Student: The target is an NmrA-like domain-containing protein from bacteria: MDFDCGRMGNLEGVFIADTEDVEYLVNNKISVYFGEVLGKHSEISGCVAESEIKQITTDENVIKIVEEYGLNSGYNPFEYTLCTSETEDVPDNGVDWDDCMVQDYIDFKRKGIIPGFYKEEYEVWLKNNNQK

The starting design is a 71-residue minibinder: GPPPPNSAAARAAANGGDPPALYYMGFMSSRVLRRFLRRTRRVIREAEERGESEEDIRLLKALYEETRRVQ

Co-folded model of the target and the binder:
């Protein structure tokens, strides 16, 4: 078995994401729950600061090569769960946001998309709040 | 004019969404970034040995150089 870089002593990664999602993540100080990180004594959560993230390239053909050769590495914050206790203005709207990925939350905030697993809970919440 | 089929703008138009990019999260001169660069160089060597697409090799080399600039 060949290890490329499957372990993280710190919170680093190389990943593909939409530019506006990354802008939202950083500008709104979305807190990411990374969980227990190998080599740490406690669970890790926190925001990605502007100084901690850099855009390598926007060339779509280069990005496609990263996908084709599976070159993504380390931590991708969009694939981890939202830490609601450290994120401001998380709505109380029937969705259990601590159970959702950061990508799901940003899709909701930027595009109004409710995660499918919580659609029924959200519809109940809407009905209850429209009756008041 | 319309963007090329593979462009970020074409993918955004097709998906109704945002252009993608490749990101590094962390600090410069990190173990992960160095390992990524080493892995990319290895993939380039293997692609050249197998006689894979010249375009793929060119794009892998571009990836390497763009990542070096972030380091």
């Amino acid at each position: 078995m060949d290890f490329d870089c499957g372990r993280m002593g710190n919170l680093e990664g190389v990943f593909i994401a939409d530019t506006e999602d990354v802008e939202y993540l950083v500008n709104n100080k979305i807190s990411v729950y990374f969980g227990e990180v190998l080599g740490k004594h406690s669970e890790i959560s926190g925001c990605v600061a502007e100084s901690e993230i850099k855009q390598i390239t926007t060339d779509e053909n280069v990005i496609k090569i990263v996908e084709e050769y599976g070159l993504n590495s380390g931590y991708n914050p969009f694939e981890y769960t939202l830490c609601t206790s450290e994120t401001e203005d998380v709505p109380d709207n029937g969705v259990d946001w601590d159970d959702c990925m950061v990508q799901d939350y940003i899709d909701f905030k930027r595009k109004g998309i409710i995660p499918g697993f919580y659609k029924e809970e959200y519809e109940v919440w809407l009905k209850n709040n429209n009756q008041k | 004019g319309p963007p090329p089929p593979n462009s970020a703008a074409a993918r955004a138009a097709a998906n109704g969404g945002d252009p993608p990019a490749l990101y590094y999260m962390g600090f410069m001169s990190s173990r992960v970034l160095r390992r990524f660069l080493r892995r990319t160089r290895r993939v380039i060597r293997e692609a050249e040995e197998r006689g894979e697409s010249e375009e793929d090799i060119r794009l892998l080399k571009a990836l390497y150089e763009e990542t070096r600039r972030v380091q």

Where do they meet?

Tutor: A short binder strand pairs with two target strands, around Phe15 and Ile56. The binder's second and third helices cover neighboring target residues, including Val62, Ile65, Val66 and Tyr69. All structures and binding effects here are computed rather than measured, so they may be mistaken.

Student: The first trial changes binder tyrosine 23 to phenylalanine. What does the tyrosine touch?

Tutor: From the strand, it contacts target Phe15, Ala17, Thr19, Val22 and Ile53, and hydrogen-bonds to Gln55. Predicted affinity is about unchanged. Phenylalanine keeps the packing without that bond, so the hydroxyl seems dispensable. The starting design remains the parent, the best so far, which only an improvement replaces.

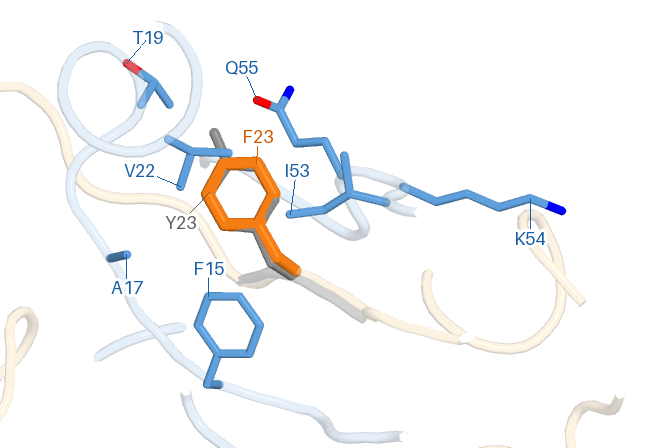
Tyrosine 23 (gray) to phenylalanine (orange), with target residues including Phe15 and Gln55 in blue. The close-ups each come from a single predicted structure, whose polar contacts are dashed; the discussion ignores those that don't recur across predictions.

Student: What about alanine 8 to leucine, in the binder's first helix?

Tutor: Ala8 has no consistent target contact. The modelled interaction holds steady. Leucine only grazes target Glu60, probably too lightly to matter.

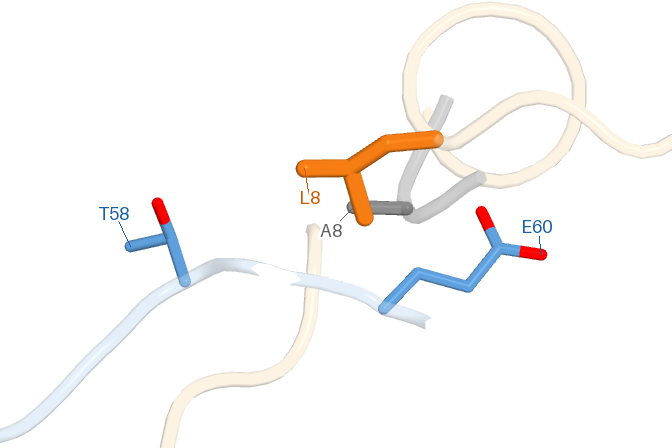
Alanine 8 to leucine, with target Thr58 and Glu60.

Student: And binder aspartate 18 to lysine?

Tutor: This loop residue forms a salt bridge with target Arg110 but lies near the target's acidic Asp18, Glu20 and Asp21. Expected affinity stays similar. Lysine rests against target Glu20, and relief from repulsion may be offset by losing the bridge and neighboring hydrogen bonds to target Thr19.

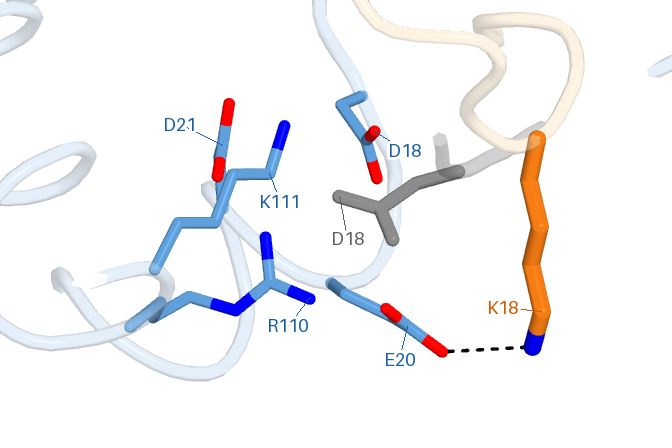
Aspartate 18 to lysine, with target Asp18, Glu20 and Arg110.

Student: What does leucine 63 to proline do in the binder's third helix?

Tutor: Leu63 lies against target Val62 and Val66. The modelled interaction gets weaker. Proline touches both, plus target Ile65, but lacks the backbone amide hydrogen and probably disturbs the helix.

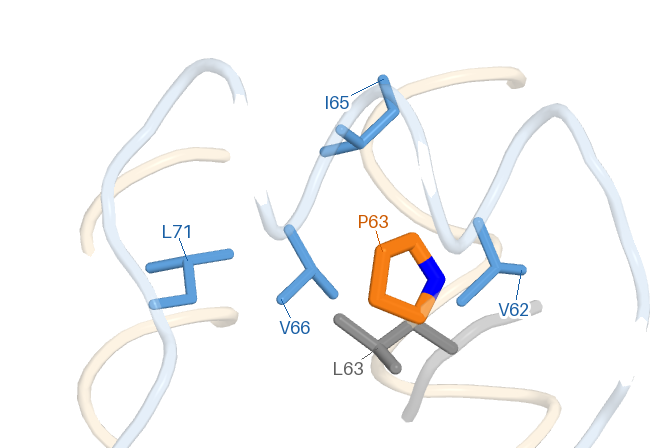
Leucine 63 to proline, with target Val62, Ile65 and Val66.

Student: How about tyrosine 24 to leucine, on the binder strand?

Tutor: Tyr24 hydrogen-bonds to target Glu12, touches Ile56 and pairs with the Lys54 backbone. The mutation is expected to enhance affinity, so Leu24 enters the parent. It keeps the Ile56 and Lys54 contacts, while binder Arg35 gains a salt bridge to target Glu12. A smaller nonpolar residue may fit better and free that glutamate for a charged partner.

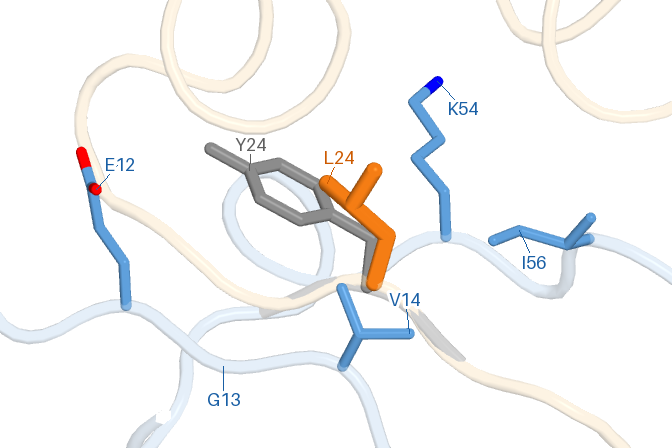
Tyrosine 24 to leucine, with target Glu12, Val14 and Ile56.

Student: And binder alanine 21 to tryptophan?

Tutor: Ala21, on the strand, pairs with the backbone of target Ala17 and nestles against Gln55 and Thr58. The modelled interaction gets much weaker. Tryptophan also reaches target Thr19, Ile56 and Thr57, but binder Asp18 loses its bridge to target Arg110. The bulky ring probably crowds this spot and displaces the adjoining loop.

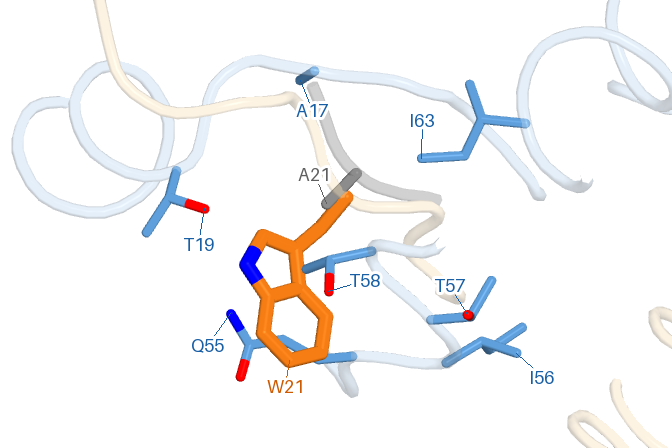
Alanine 21 to tryptophan, with target Thr19, Gln55 and Thr58.

Student: What comes of proline 19 to leucine, in that binder loop?

Tutor: Pro19 makes a backbone hydrogen bond with target Thr19. The modelled interaction gets stronger, and the parent now carries Leu19 and Leu24. Leucine contacts target Thr19 and Thr58, and its backbone adds hydrogen bonds to target Asp18 and Thr19. Both the packing and the newly available amide hydrogen plausibly help.

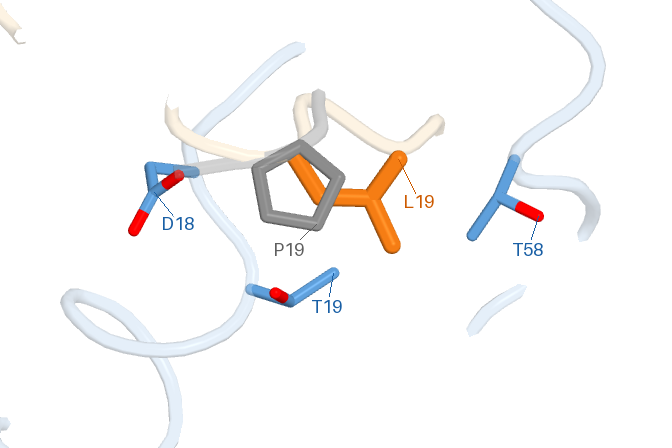
Proline 19 to leucine, with target Asp18, Thr19 and Thr58.

Student: And next door, binder proline 20 to leucine?

Tutor: Pro20 begins the strand, only brushing target residues such as Ile16 and Asp18. Predicted affinity hardly moves. Leucine settles against those two, but binder Asp18 loses its bridge to target Arg110, and binder Leu19 its bond to target Asp18. Gains and losses may cancel.

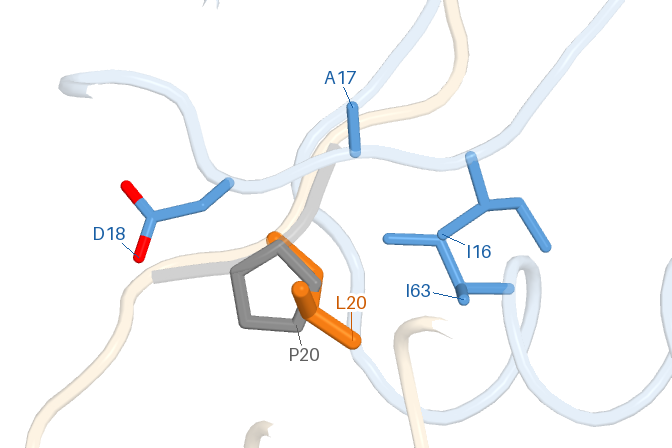
Proline 20 to leucine, with target Ile16 and Asp18.

Student: What happens on changing binder leucine 24 to tyrosine in this parent?

Tutor: Here Leu24 contacts target Val14 and Ile56. The reversal is expected to reduce affinity greatly. Tyrosine regains its bond to target Glu12 but gives up Val14, suggesting that nonpolar fit matters more here than the hydrogen bond.

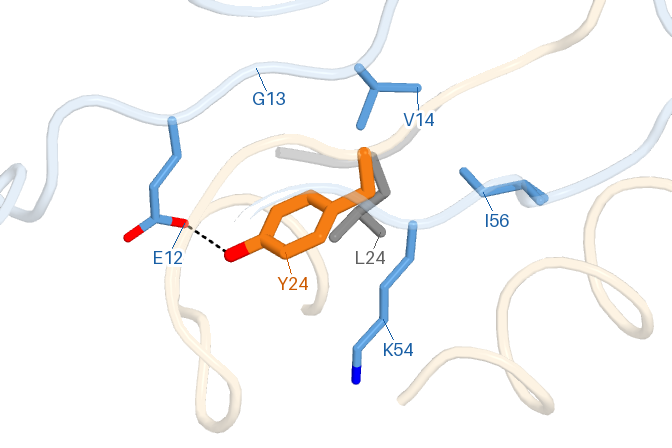
Leucine 24 to tyrosine, with target Glu12, Val14 and Ile56.

Student: How does binder alanine 21 to arginine fare?

Tutor: Ala21 still pairs with target Ala17 beside Gln55 and Thr58. The modelled interaction becomes far weaker. The binder shifts, its strand pairing changes, and arginine merely skims target Ala17, Asp18 and Thr19. Together with the tryptophan trial, this suggests there is little room.

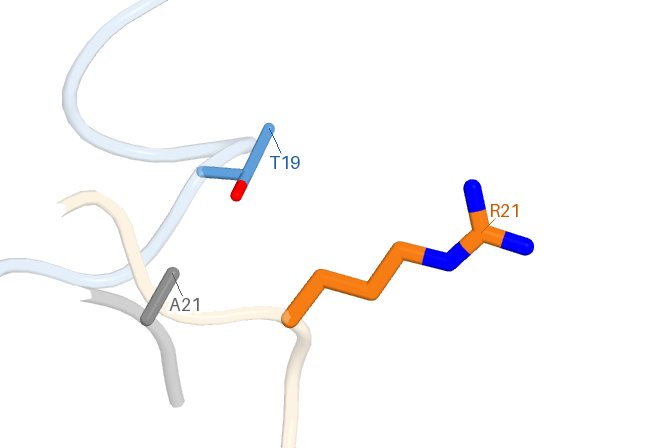
Alanine 21 to arginine near target Thr19, with the parent overlaid on the new pose.

Student: And binder methionine 25 to tryptophan?

Tutor: Met25 ends the strand among target Met8, Phe15, Val48, Tyr75 and Pro77. No clear change in affinity is predicted. Tryptophan trades the first two for other target contacts, including Leu11, Phe34 and a hydrogen bond to Glu52. This pocket apparently accepts either large hydrophobic residue.

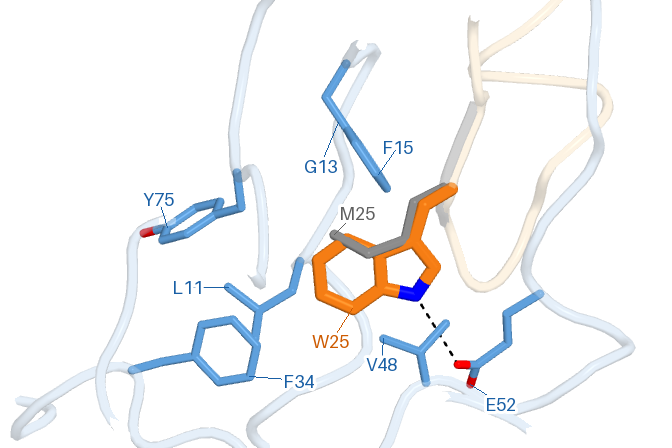
Methionine 25 to tryptophan, with target Phe34, Val48, Glu52 and Tyr75.

Student: What about binder leucine 22 to serine?

Tutor: Mid-strand, Leu22 contacts target Val14, Ile56, Thr57 and Val66, with backbone bonds to Ile56 and Thr57. A large reduction in affinity is expected. The binder moves, and serine instead hydrogen-bonds to target Ala17 and Thr19. Leucine's hydrophobic bulk probably holds the strand in register.

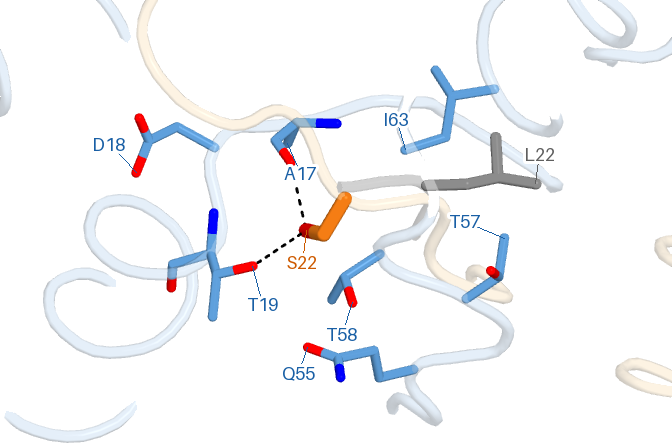
Leucine 22 to serine near target Ala17 and Thr19, with the parent overlaid on the new pose.

Student: And binder leucine 63 to lysine?

Tutor: Leu63 still faces target Val62 and Val66. The modelled interaction weakens sharply. Lysine touches the same valines, but placing a charge against them is probably costly. Binder Arg31 and Arg35 also lose their salt bridges to target Glu12.

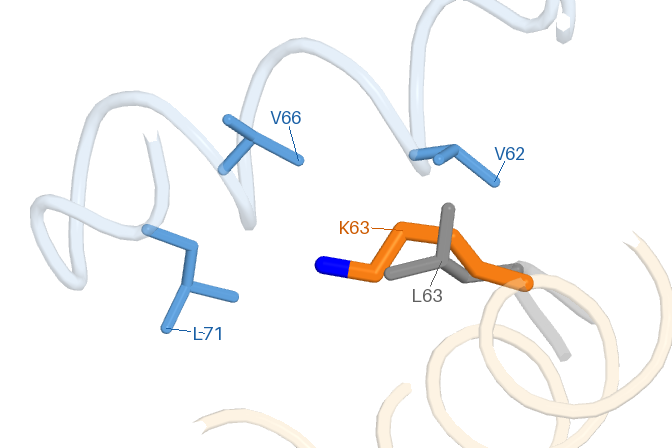
Leucine 63 to lysine, with target Val62 and Val66.

Student: One helical turn earlier, what does binder leucine 59 to serine do?

Tutor: Leu59 leans on target Asn61 and Ile65. This mutation is expected to reduce affinity substantially. Serine retains only Ile65, and is likely too small and polar to cover that surface.

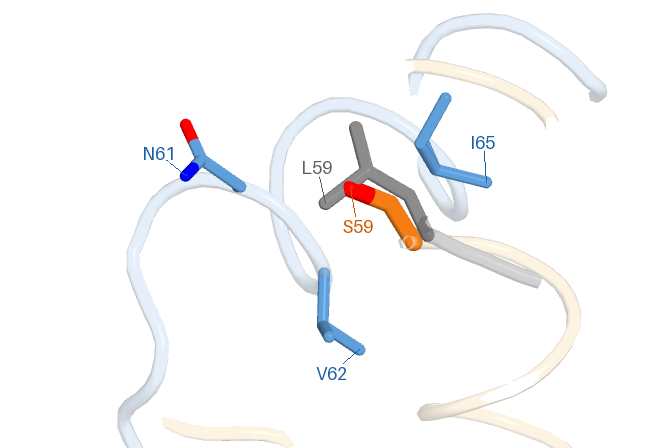
Leucine 59 to serine, with target Asn61 and Ile65.

Student: How about binder tyrosine 23 to asparagine?

Tutor: In this parent, the ring lies against target Phe15, Ala17, Val22, Ile53 and Gln55. The modelled interaction gets much weaker. The binder repositions, with asparagine hydrogen-bonding to target Thr19 and its backbone pairing with Ala17 instead of Phe15. Since phenylalanine is tolerated, the ring's packing appears to be what counts.

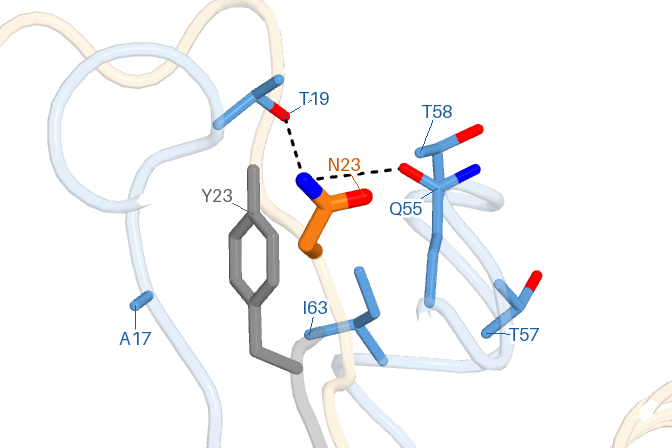
Tyrosine 23 to asparagine near target Ala17, Thr19 and Gln55, with the parent overlaid on the new pose.

Student: And alanine 47 to isoleucine, in the binder's second helix?

Tutor: Ala47 scarcely reaches target Tyr69. The mutation is expected to reduce affinity. Isoleucine makes fuller contact with that tyrosine, which does not explain the decline. The loss of the binder's salt bridges to target Glu12 may contribute.

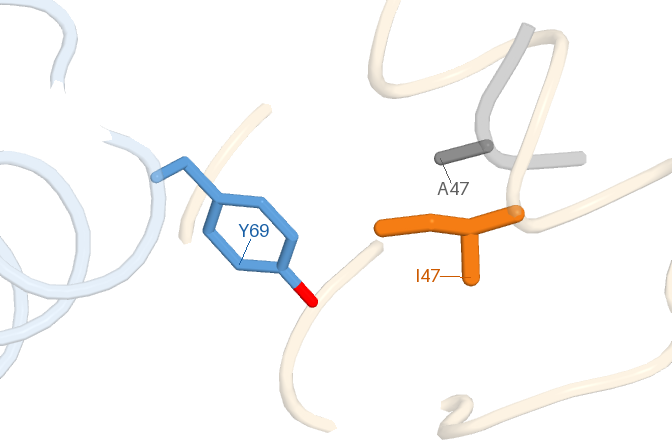
Alanine 47 to isoleucine, with target Tyr69.

Student: What about binder leucine 63 to aspartate?

Tutor: The leucine's partners are again target Val62 and Val66. The modelled interaction is far weaker, although aspartate touches both. With either charge faring badly, this patch seems to need a nonpolar partner.

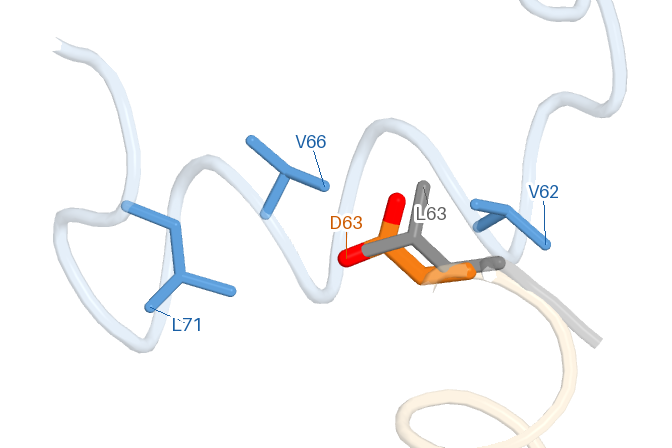
Leucine 63 to aspartate, with target Val62 and Val66.

Student: Which design is best overall?

Tutor: The parent combining tyrosine 24 to leucine with proline 19 to leucine, which is predicted to bind much more strongly than the start: GPPPPNSAAARAAANGGDLPALYLMGFMSSRVLRRFLRRTRRVIREAEERGESEEDIRLLKALYEETRRVQ

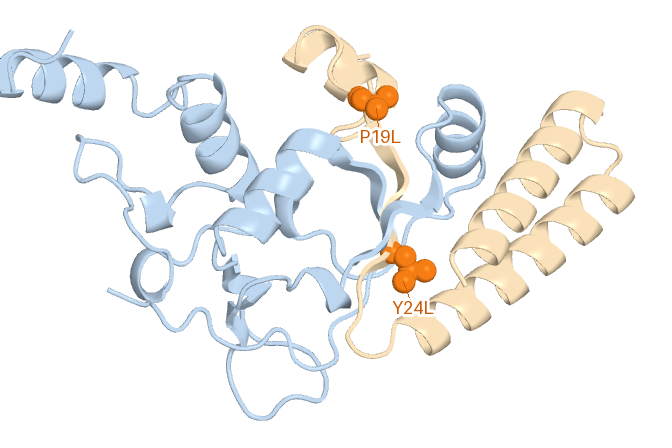
The final complex, with the target pale blue, the binder pale orange, and binder Leu19 and Leu24 as orange spheres.

Student: So what does this target want from a binder?

Tutor: The predictions favor a strand paired with the target's backbone on both sides and anchored by hydrophobic side chains. On the binder, that means small Ala21, leucines at 22 and 24, an aromatic ring at 23, and methionine or tryptophan at 25. Leu19 adds packing and backbone hydrogen bonds just before the strand, while Leu59 and Leu63 cover the target helix around Val62, Ile65 and Val66.

They disfavor bulk at binder position 21, tyrosine at 24, isoleucine at 47, small polar residues at 22, 23 or 59, and charge or proline at 63. Extra contacts alone are a poor guide, since they can come at the expense of strand pairing or salt bridges elsewhere.